Scientist: The binder covers a patch of helices and connecting loops on a DNA-binding helix-turn-helix protein from Providencia. The target sequence, possibly a single domain, is: MDIHSVIGLRIKNRRKELGLSGANLADRLHLSQQQISRYENGVNKIPIDHLLDISEILMCPIEWFFNGYKSEIKNNDGLAFDIPNKELQYAAESVIVPSKHHL

The starting antibody Fv is: VH: EVQLVQSGAEVKKPGSSVKVSCKASGGTFSSHAVSWVRQAPGQGLEWMGAIFPSSGRTNYAQKFQGRVTITADESTSTAYMELSSLRSEDTAVYYCARDGDISDALLYWGQGTLVTVSS VL: NFMLTQPHSVSESPGKTVTISCTRSSGSIGDSFVQWYQQRPGSAPTTVIYENNKRPSGVPDRFSGSIDSSSNSASLTISGLKTEDEADYYCQSHGDEGGSLVFGGGTKLTVL

The predicted pose of the binder on its target:
């Protein structure tokens, strides 16, 4: 599952936990329900500013939307770098940056 | 393959309460909103409220606020709607309906439960 | 907060095309998806259109949905009418309050 599908599914699940329809979320973002549906199904990439607004509306940290994503970034010239592509021990440990993960 | 099966018809007296069940099978239960919609004889569809089983959060139509209670039991995959202080105007068929896996649309409907309120 | 207004009844002959309208009273029809339900006498509703113009599996492609921002309305169009299409049809959108649903008043389709 690609990153956009992961983010979209977590948005949908979180808004449902809060009792919000897709139309309710769309209204708060001043978007159409069709745009929200496209985000939630991973059809459209979410602009960063919209993702920030969604995190505030859904009362969760933005990094929560990346939870469980495993990056498969290939190193074509170098290899995995020592940027945090392992589990982090600070308050934002649920954030998964676009980072290389090898099997 | 998702199916919603509701409890049987009931005859009630004014002032009493009714509790209708809606058992889901053939899919996940907790992640899907369950709505209750009623239809009086010869009338249209009227939304009563919904529950989100994963959180237990409920939303009720203003008309029914204070008289309706919607609950869910995840262990039995069953939603319930209880309507109190029944009046003759509450005579209707009561439906449960579930949203789709990827859509908020009501894609799955129960068979309906006739509740008759008469003295 | 808004209402969805449908004609009370429509009729048309087998093989012809009928369109059932659904007009939104306030706000834009495009703000939320429109669903269409078919209800045959004595039966539960079934979904024939969701998300404005999508058909669930098993619904014939002669059923189609559209929205029109200029008239602030949605339409269900049934081509090649069959006698089995005789039913009540309801449009529906999500309302302004959390998770609420707004239904149109329903349209009785008669196939003569």
């Amino acid at each position: 599952m690609d990153i956009h599908s992961v983010i979209g599914l977590r948005i949908k699940n979180r808004r449902k936990e809060l009792g919000l329809s897709g139309a309710n979320l769309a209204d708060r973002l001043h978007l159409s329900q069709q745009q929200i549906s496209r985000y939630e199904n991973g059809v459209n990439k979410i602009p960063i500013d919209h993702l920030l607004d969604i995190s505030e509306i859904l009362m969760c940290p933005i990094e929560w939307f990346f939870n469980g994503y495993k990056s498969e970034i290939k190193n074509n010239d170098g290899l995995a770098f020592d940027i945090p592509n392992k589990e982090l021990q600070y308050a934002a440990e649920s954030v998964i940056v676009p980072s290389k993960h090898h099997l | 393959e998702v199916q919603l099966v509701q409890s049987g018809a009931e005859v009630k007296k004014p002032g009493s309460s009714v509790k209708v069940s809606c058992k889901a099978s053939g899919g996940t239960f907790s992640s899907h909103a369950v709505s209750w919609v009623r239809q009086a004889p010869g009338q249209g569809l009227e939304w009563m409220g919904a529950i989100f089983p994963s959180s237990g959060r409920t939303n009720y139509a203003q008309k029914f606020q204070g008289r309706v209670t919607i609950t869910a039991d995840e262990s039995t995959s069953t939603a319930y709607m209880e309507l109190s202080s029944l009046r003759s105007e509450d005579t209707a068929v009561y439906y449960c309906a579930r949203d789709g896996d990827i859509s908020d649309a009501l894609l799955y409907w129960g068979q309906g439960t006739l509740v008759t309120v008469s003295s | 907060n808004f209402m969805l207004t449908q004609p009370h009844s429509v009729s048309e002959s087998p093989g012809k095309t009928v369109t059932i309208s659904c007009t939104r009273s306030s706000g834009s029809i495009g703000d939320s998806f429109v669903q269409w339900y078919q209800q045959r006498p004595g039966s539960a509703p079934t979904t024939v259109i969701y998300e404005n113009n999508k058909r669930p599996s098993g619904v014939p492609d002669r059923f189609s949905g559209s929205i029109d921002s200029s008239s602030n309305s949605a339409s269900l169009t049934i081509s090649g009418l069959k006698t089995e299409d005789e039913a009540d049809y309801y449009c529906q959108s999500h309302g302004d309050e959390g998770g609420s649903l707004v239904f149109g008043g329903g349209t009785k389709l008669t196939v003569l």

How should I read the comparisons?

Colleague: Every structure and binding effect here is computed, not measured. Each variant is built on the best design so far, the incumbent, and compared with it. Numbering runs sequentially along each chain.

Scientist: What happens with heavy-chain D104Y and light-chain G99T?

Colleague: The variant is predicted to bind far worse, with no reliable pose. Originally, heavy-chain Asp104 forms a salt bridge with target Arg15 and hydrogen-bonds to the target's Gly22 backbone, while the light-chain Gly99 backbone bonds to target Asn24. Losing the charge may be responsible, but neither swap is isolated.

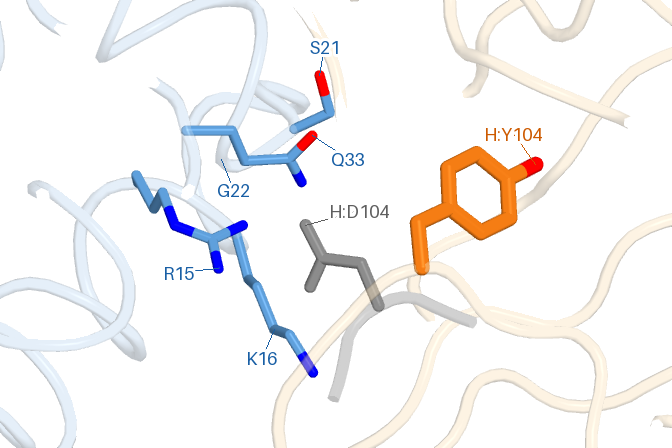
Heavy-chain D104Y overlaid on the earlier pose near target Arg15 and Gly22, with the old side chain gray, the new orange and target residues blue. These views use one predicted model apiece and draw its polar contacts as dashes; only those that persist from model to model count as bonds in the text.

Scientist: And heavy-chain F52Y and I102T with light-chain D31N?

Colleague: Predicted to bind far better, this becomes the incumbent. Heavy-chain Tyr52 keeps phenylalanine's packing against target Lys16 and adds Glu17, a polar neighbor that may suit its hydroxyl. Heavy-chain Thr102 only grazes target Lys12 and Asn41, losing isoleucine's backbone bond to that lysine. Light-chain Asn31 retains the backbone bond to target Gln33. No single swap can take the credit.

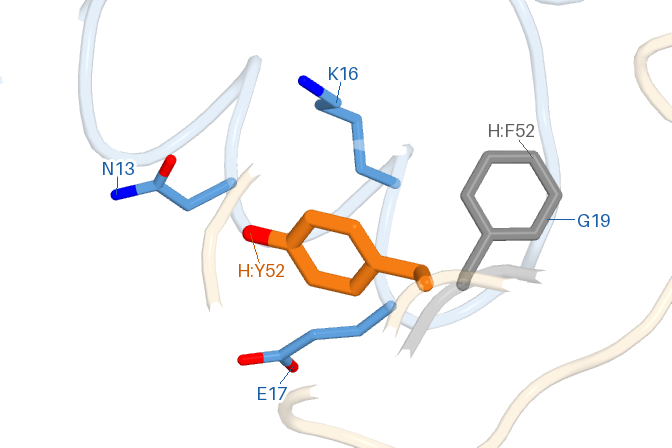
Heavy-chain F52Y beside target Lys16 and Glu17.

Scientist: What about heavy-chain R57T with light-chain D96S?

Colleague: The pair is predicted to bind better and is carried forward. Heavy-chain Arg57 lies along target Glu17, Leu18 and Gly19, bonding to the leucine's backbone; the shorter threonine rests against the glutamate and bonds to its backbone instead. Light-chain Ser96 preserves a backbone bond to target Asn24, while light-chain His94 shifts from target Ser21 to Ala23 and Gln33. Either swap could matter.

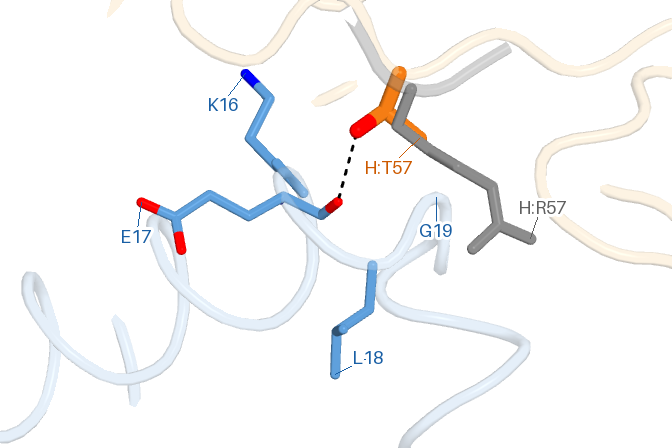
Heavy-chain R57T beside target Glu17, Leu18 and Gly19.

Scientist: Heavy-chain H32Y with light-chain H94D and G99F?

Colleague: Predicted binding is about the same, so the incumbent stays. Either residue at heavy-chain 32 merely brushes target Lys16. Light-chain Asp94 and Phe99 both pack against target Ser21, and the aspartate hydrogen-bonds to target Gln33. However, heavy-chain Asn59 and light-chain Asn31 lose their bonds, perhaps cancelling the gains.

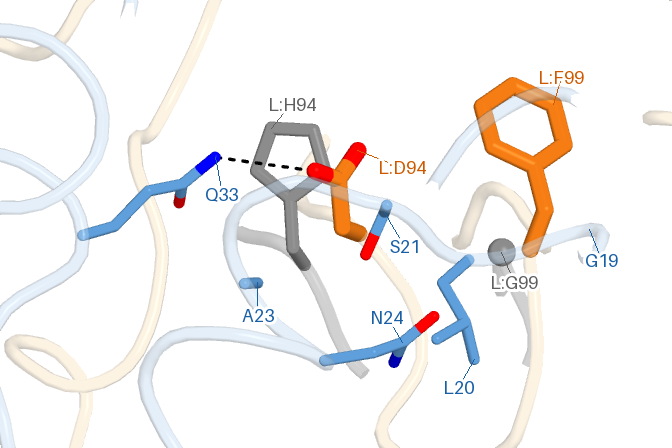
Light-chain G99F and H94D near target Ser21, Asn24 and Gln33.

Scientist: How do heavy-chain T57D, D99P and D101Y fare?

Colleague: That variant is predicted to bind far worse and cannot be placed confidently. In the incumbent's heavy chain, Thr57 contacts target Glu17, Asp99 pairs with target Lys16, and the Asp101 backbone bonds to target Lys12. Proline removes a charge partner, and the new aspartate might repel the glutamate.

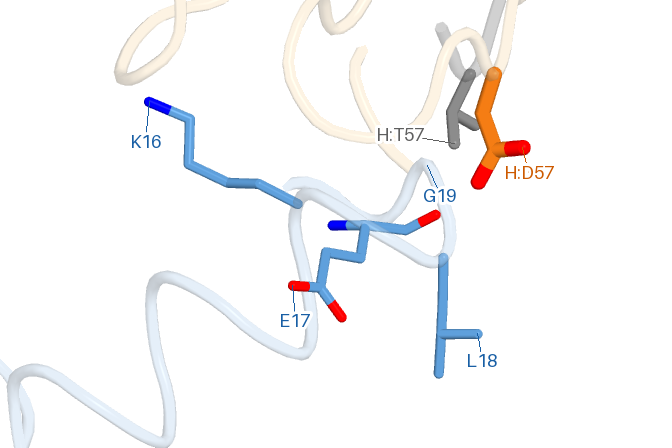
Heavy-chain T57D overlaid on the earlier pose near target Glu17.

Scientist: And heavy-chain T57Y with light-chain G95H?

Colleague: It is predicted to bind far worse. Heavy-chain Tyr57 trades the bond to target Glu17 for packing against Leu18 and Gly19, and heavy-chain Asn59 loses its hold on that glycine. Light-chain His95 loses the backbone bond to target Asn24. Both replacements may be too bulky for these close approaches.

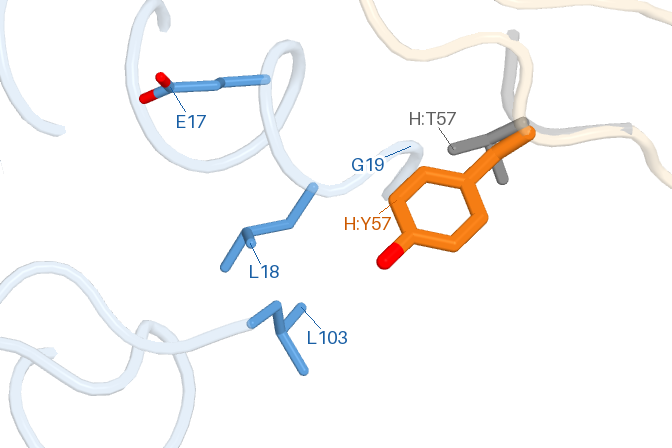
Heavy-chain T57Y near target Leu18 and Gly19, with the old binder overlaid on the new pose.

Scientist: What does heavy-chain D99P do alone?

Colleague: The variant is predicted to bind worse. The salt bridge to target Lys16 disappears, and proline finds no lasting contact. The drop is smaller than with the triple swap, suggesting that heavy-chain T57D, D101Y or both add harm there.

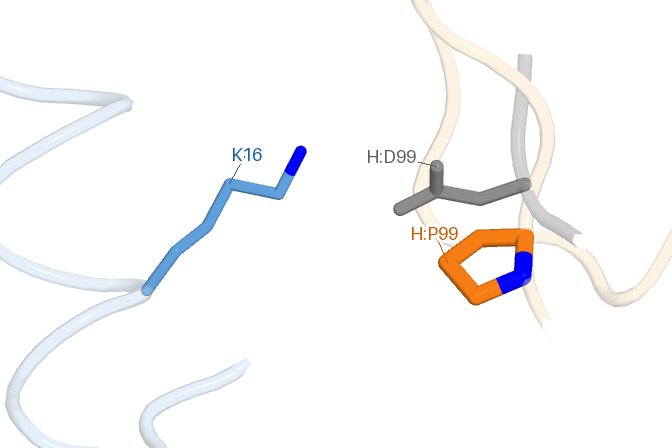
Heavy-chain D99P beside target Lys16.

Scientist: Heavy-chain S31N?

Colleague: Predicted binding hardly moves, and the swap is not kept. Serine and asparagine both only skim target Lys16, so little seems to depend on them.

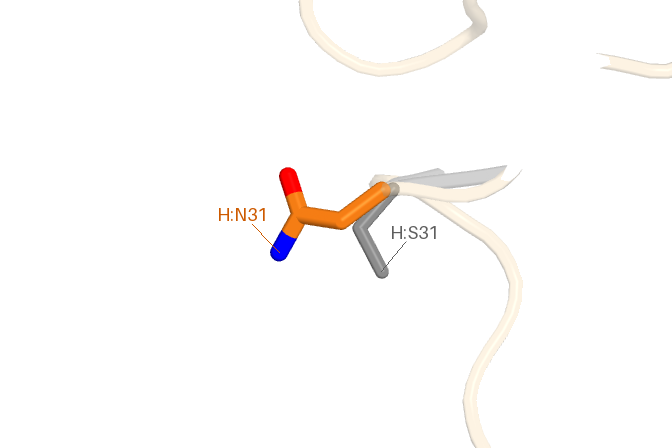
Heavy-chain S31N, with no target residue near enough to draw.

Scientist: What about heavy-chain Y52N, D101G and D104G?

Colleague: This combination is predicted to bind far worse, with no dependable pose. It removes the ring lying against target Lys16 and Glu17 and the charge paired with target Arg15. The glycines may also loosen the loop that bonds to target Lys12, though these effects cannot be separated.

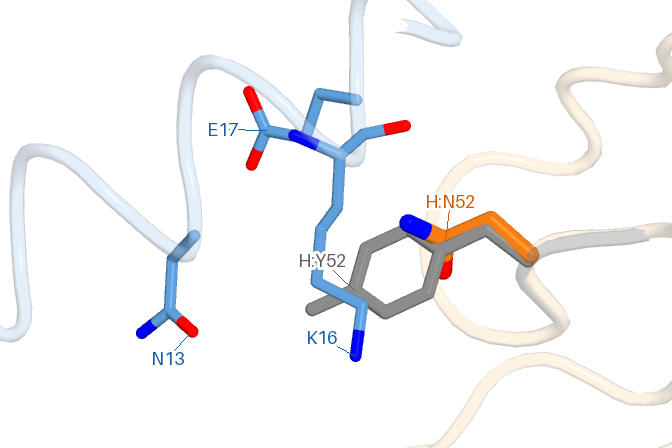
Heavy-chain Y52N overlaid on the earlier pose near target Lys16 and Glu17.

Scientist: Light-chain S96T?

Colleague: The prediction is essentially level, so serine stays. Both residues bond to target Asn24 through their backbone, which probably explains why an extra methyl matters little.

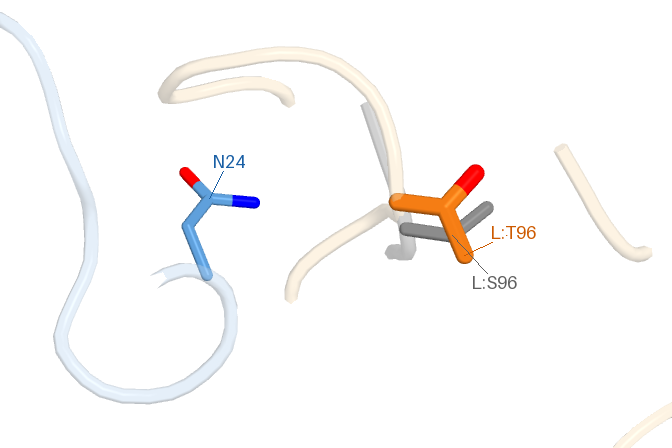
Light-chain S96T beside target Asn24.

Scientist: Heavy-chain A33V?

Colleague: With valine, the design is predicted to bind better and becomes the incumbent. Alanine scarcely reaches target Lys16, whereas valine packs against it, plausibly filling space beside the lysine's hydrocarbon stem. Heavy-chain Thr102 also gains packing against target Asn41, and light-chain His94 exchanges target Gln33 for Ser21.

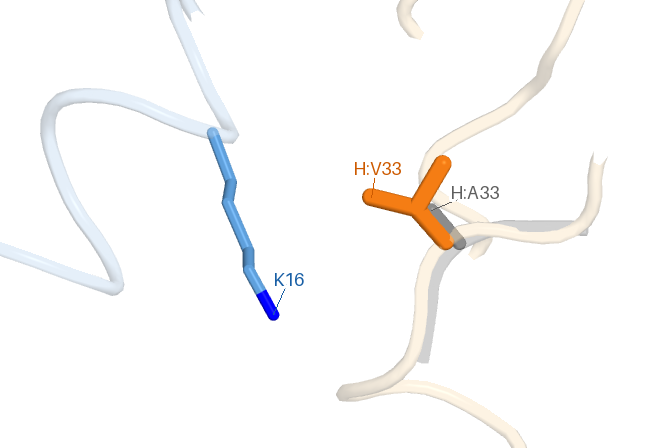
Heavy-chain A33V beside target Lys16.

Scientist: How does light-chain F33Q compare?

Colleague: It is predicted to bind about equally well, and phenylalanine remains. Glutamine keeps the backbone bond to target Gln33 and the packing against target Gln33 and Gln34, but loses Ser37. A new bond from light-chain His94 to target Gln33 may compensate.

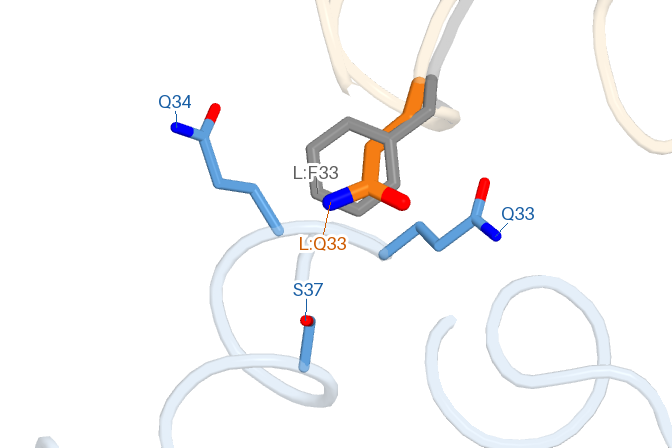
Light-chain F33Q beside target Gln33, Gln34 and Ser37.

Scientist: And heavy-chain S55W with light-chain N31Y and S32W?

Colleague: That variant is predicted to bind worse. Heavy-chain Trp55 adds a hydrogen bond to target Glu17, light-chain Tyr31 adds contacts with target Leu31 and Ser32, and light-chain Trp32 meets target Ala23 instead of Gln33. Yet light-chain Gly95 and Gly99 lose backbone bonds to target Asn24 and Gly19, respectively. The large rings may displace that neighboring loop.

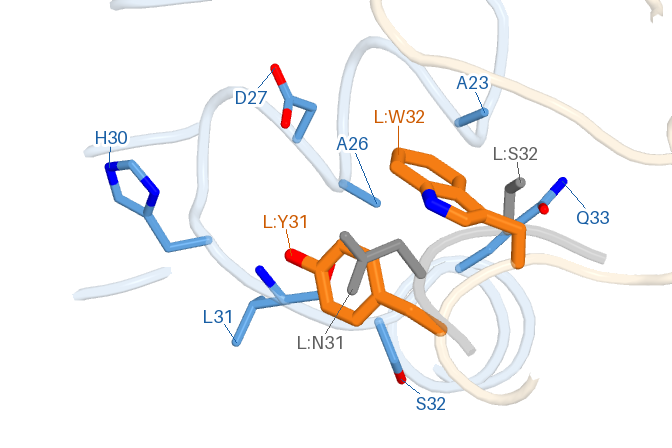
Light-chain N31Y and S32W near target Ala23, Leu31, Ser32 and Gln33.

Scientist: Heavy-chain T102L and D104G with light-chain E51D?

Colleague: This one is predicted to bind far worse, in a different pose. Heavy-chain Leu102 leaves target Asn41 for Arg10, Glu63, Trp64 and Asn67, while light-chain Asp51 pairs with target Arg10. Heavy-chain Gly104 cannot form the salt bridge to target Arg15, and losing that anchor may permit the move.

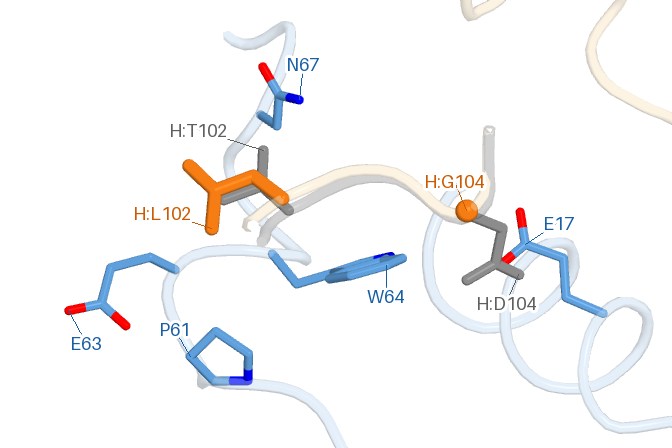
Heavy-chain T102L and D104G near target Glu63, Trp64 and Asn67, with the old binder overlaid on the new pose.

Scientist: Heavy-chain T102S?

Colleague: Predicted binding is much the same, so threonine stays. Serine keeps the backbone bond to target Asn41 without the packing, suggesting that the methyl contributes little.

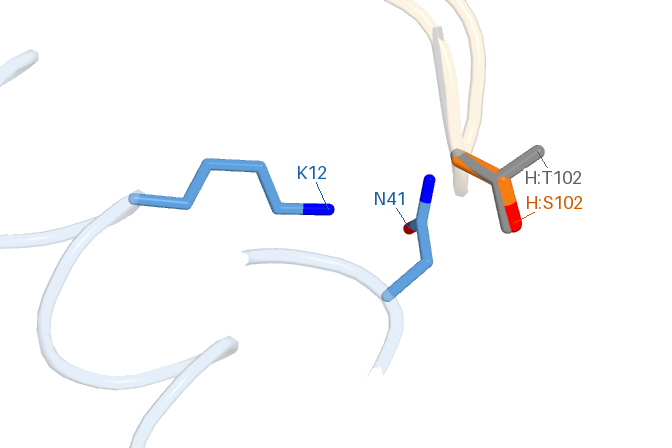
Heavy-chain T102S near target Lys12 and Asn41.

Scientist: Which design ranks highest overall?

Colleague: The one carrying heavy-chain A33V, F52Y, R57T and I102T with light-chain D31N and D96S. It is predicted to bind far better than the start, with a confidently modelled interface. Its sequence is: VH: EVQLVQSGAEVKKPGSSVKVSCKASGGTFSSHVVSWVRQAPGQGLEWMGAIYPSSGTTNYAQKFQGRVTITADESTSTAYMELSSLRSEDTAVYYCARDGDTSDALLYWGQGTLVTVSS VL: NFMLTQPHSVSESPGKTVTISCTRSSGSIGNSFVQWYQQRPGSAPTTVIYENNKRPSGVPDRFSGSIDSSSNSASLTISGLKTEDEADYYCQSHGSEGGSLVFGGGTKLTVL

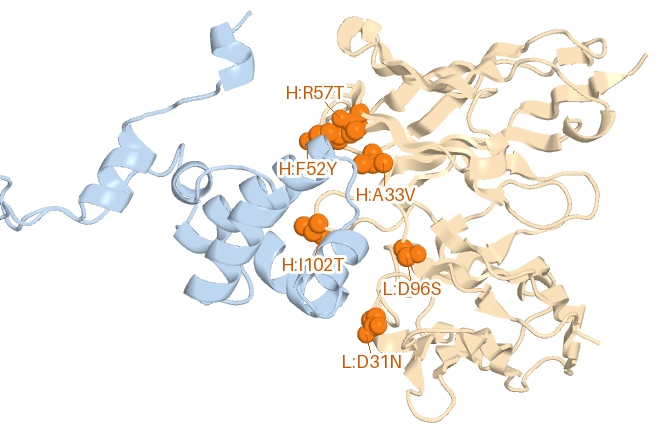
The final complex, with the target pale blue, the binder pale orange and side chains that differ from the start as orange spheres.

Scientist: So what does this target want from a binder?

Colleague: The predictions favor surrounding target Lys16 with an acid, heavy-chain Asp99, and a compact hydrophobic group, heavy-chain Val33; single swaps support both. From combined swaps, they also favor heavy-chain Asp104 opposite target Arg15, and aromatic heavy-chain Tyr52 and small, polar Thr57 beside target Glu17.

The light chain holds target Gly19, Asn24 and Gln33 largely through backbone bonds. Its positions 33 and 96 tolerate glutamine and threonine, respectively, while position 95 seems best left as glycine. The predictions argue against removing the acids facing target Arg15 and Lys16, or adding bulk that gains contacts at the expense of those backbone bonds.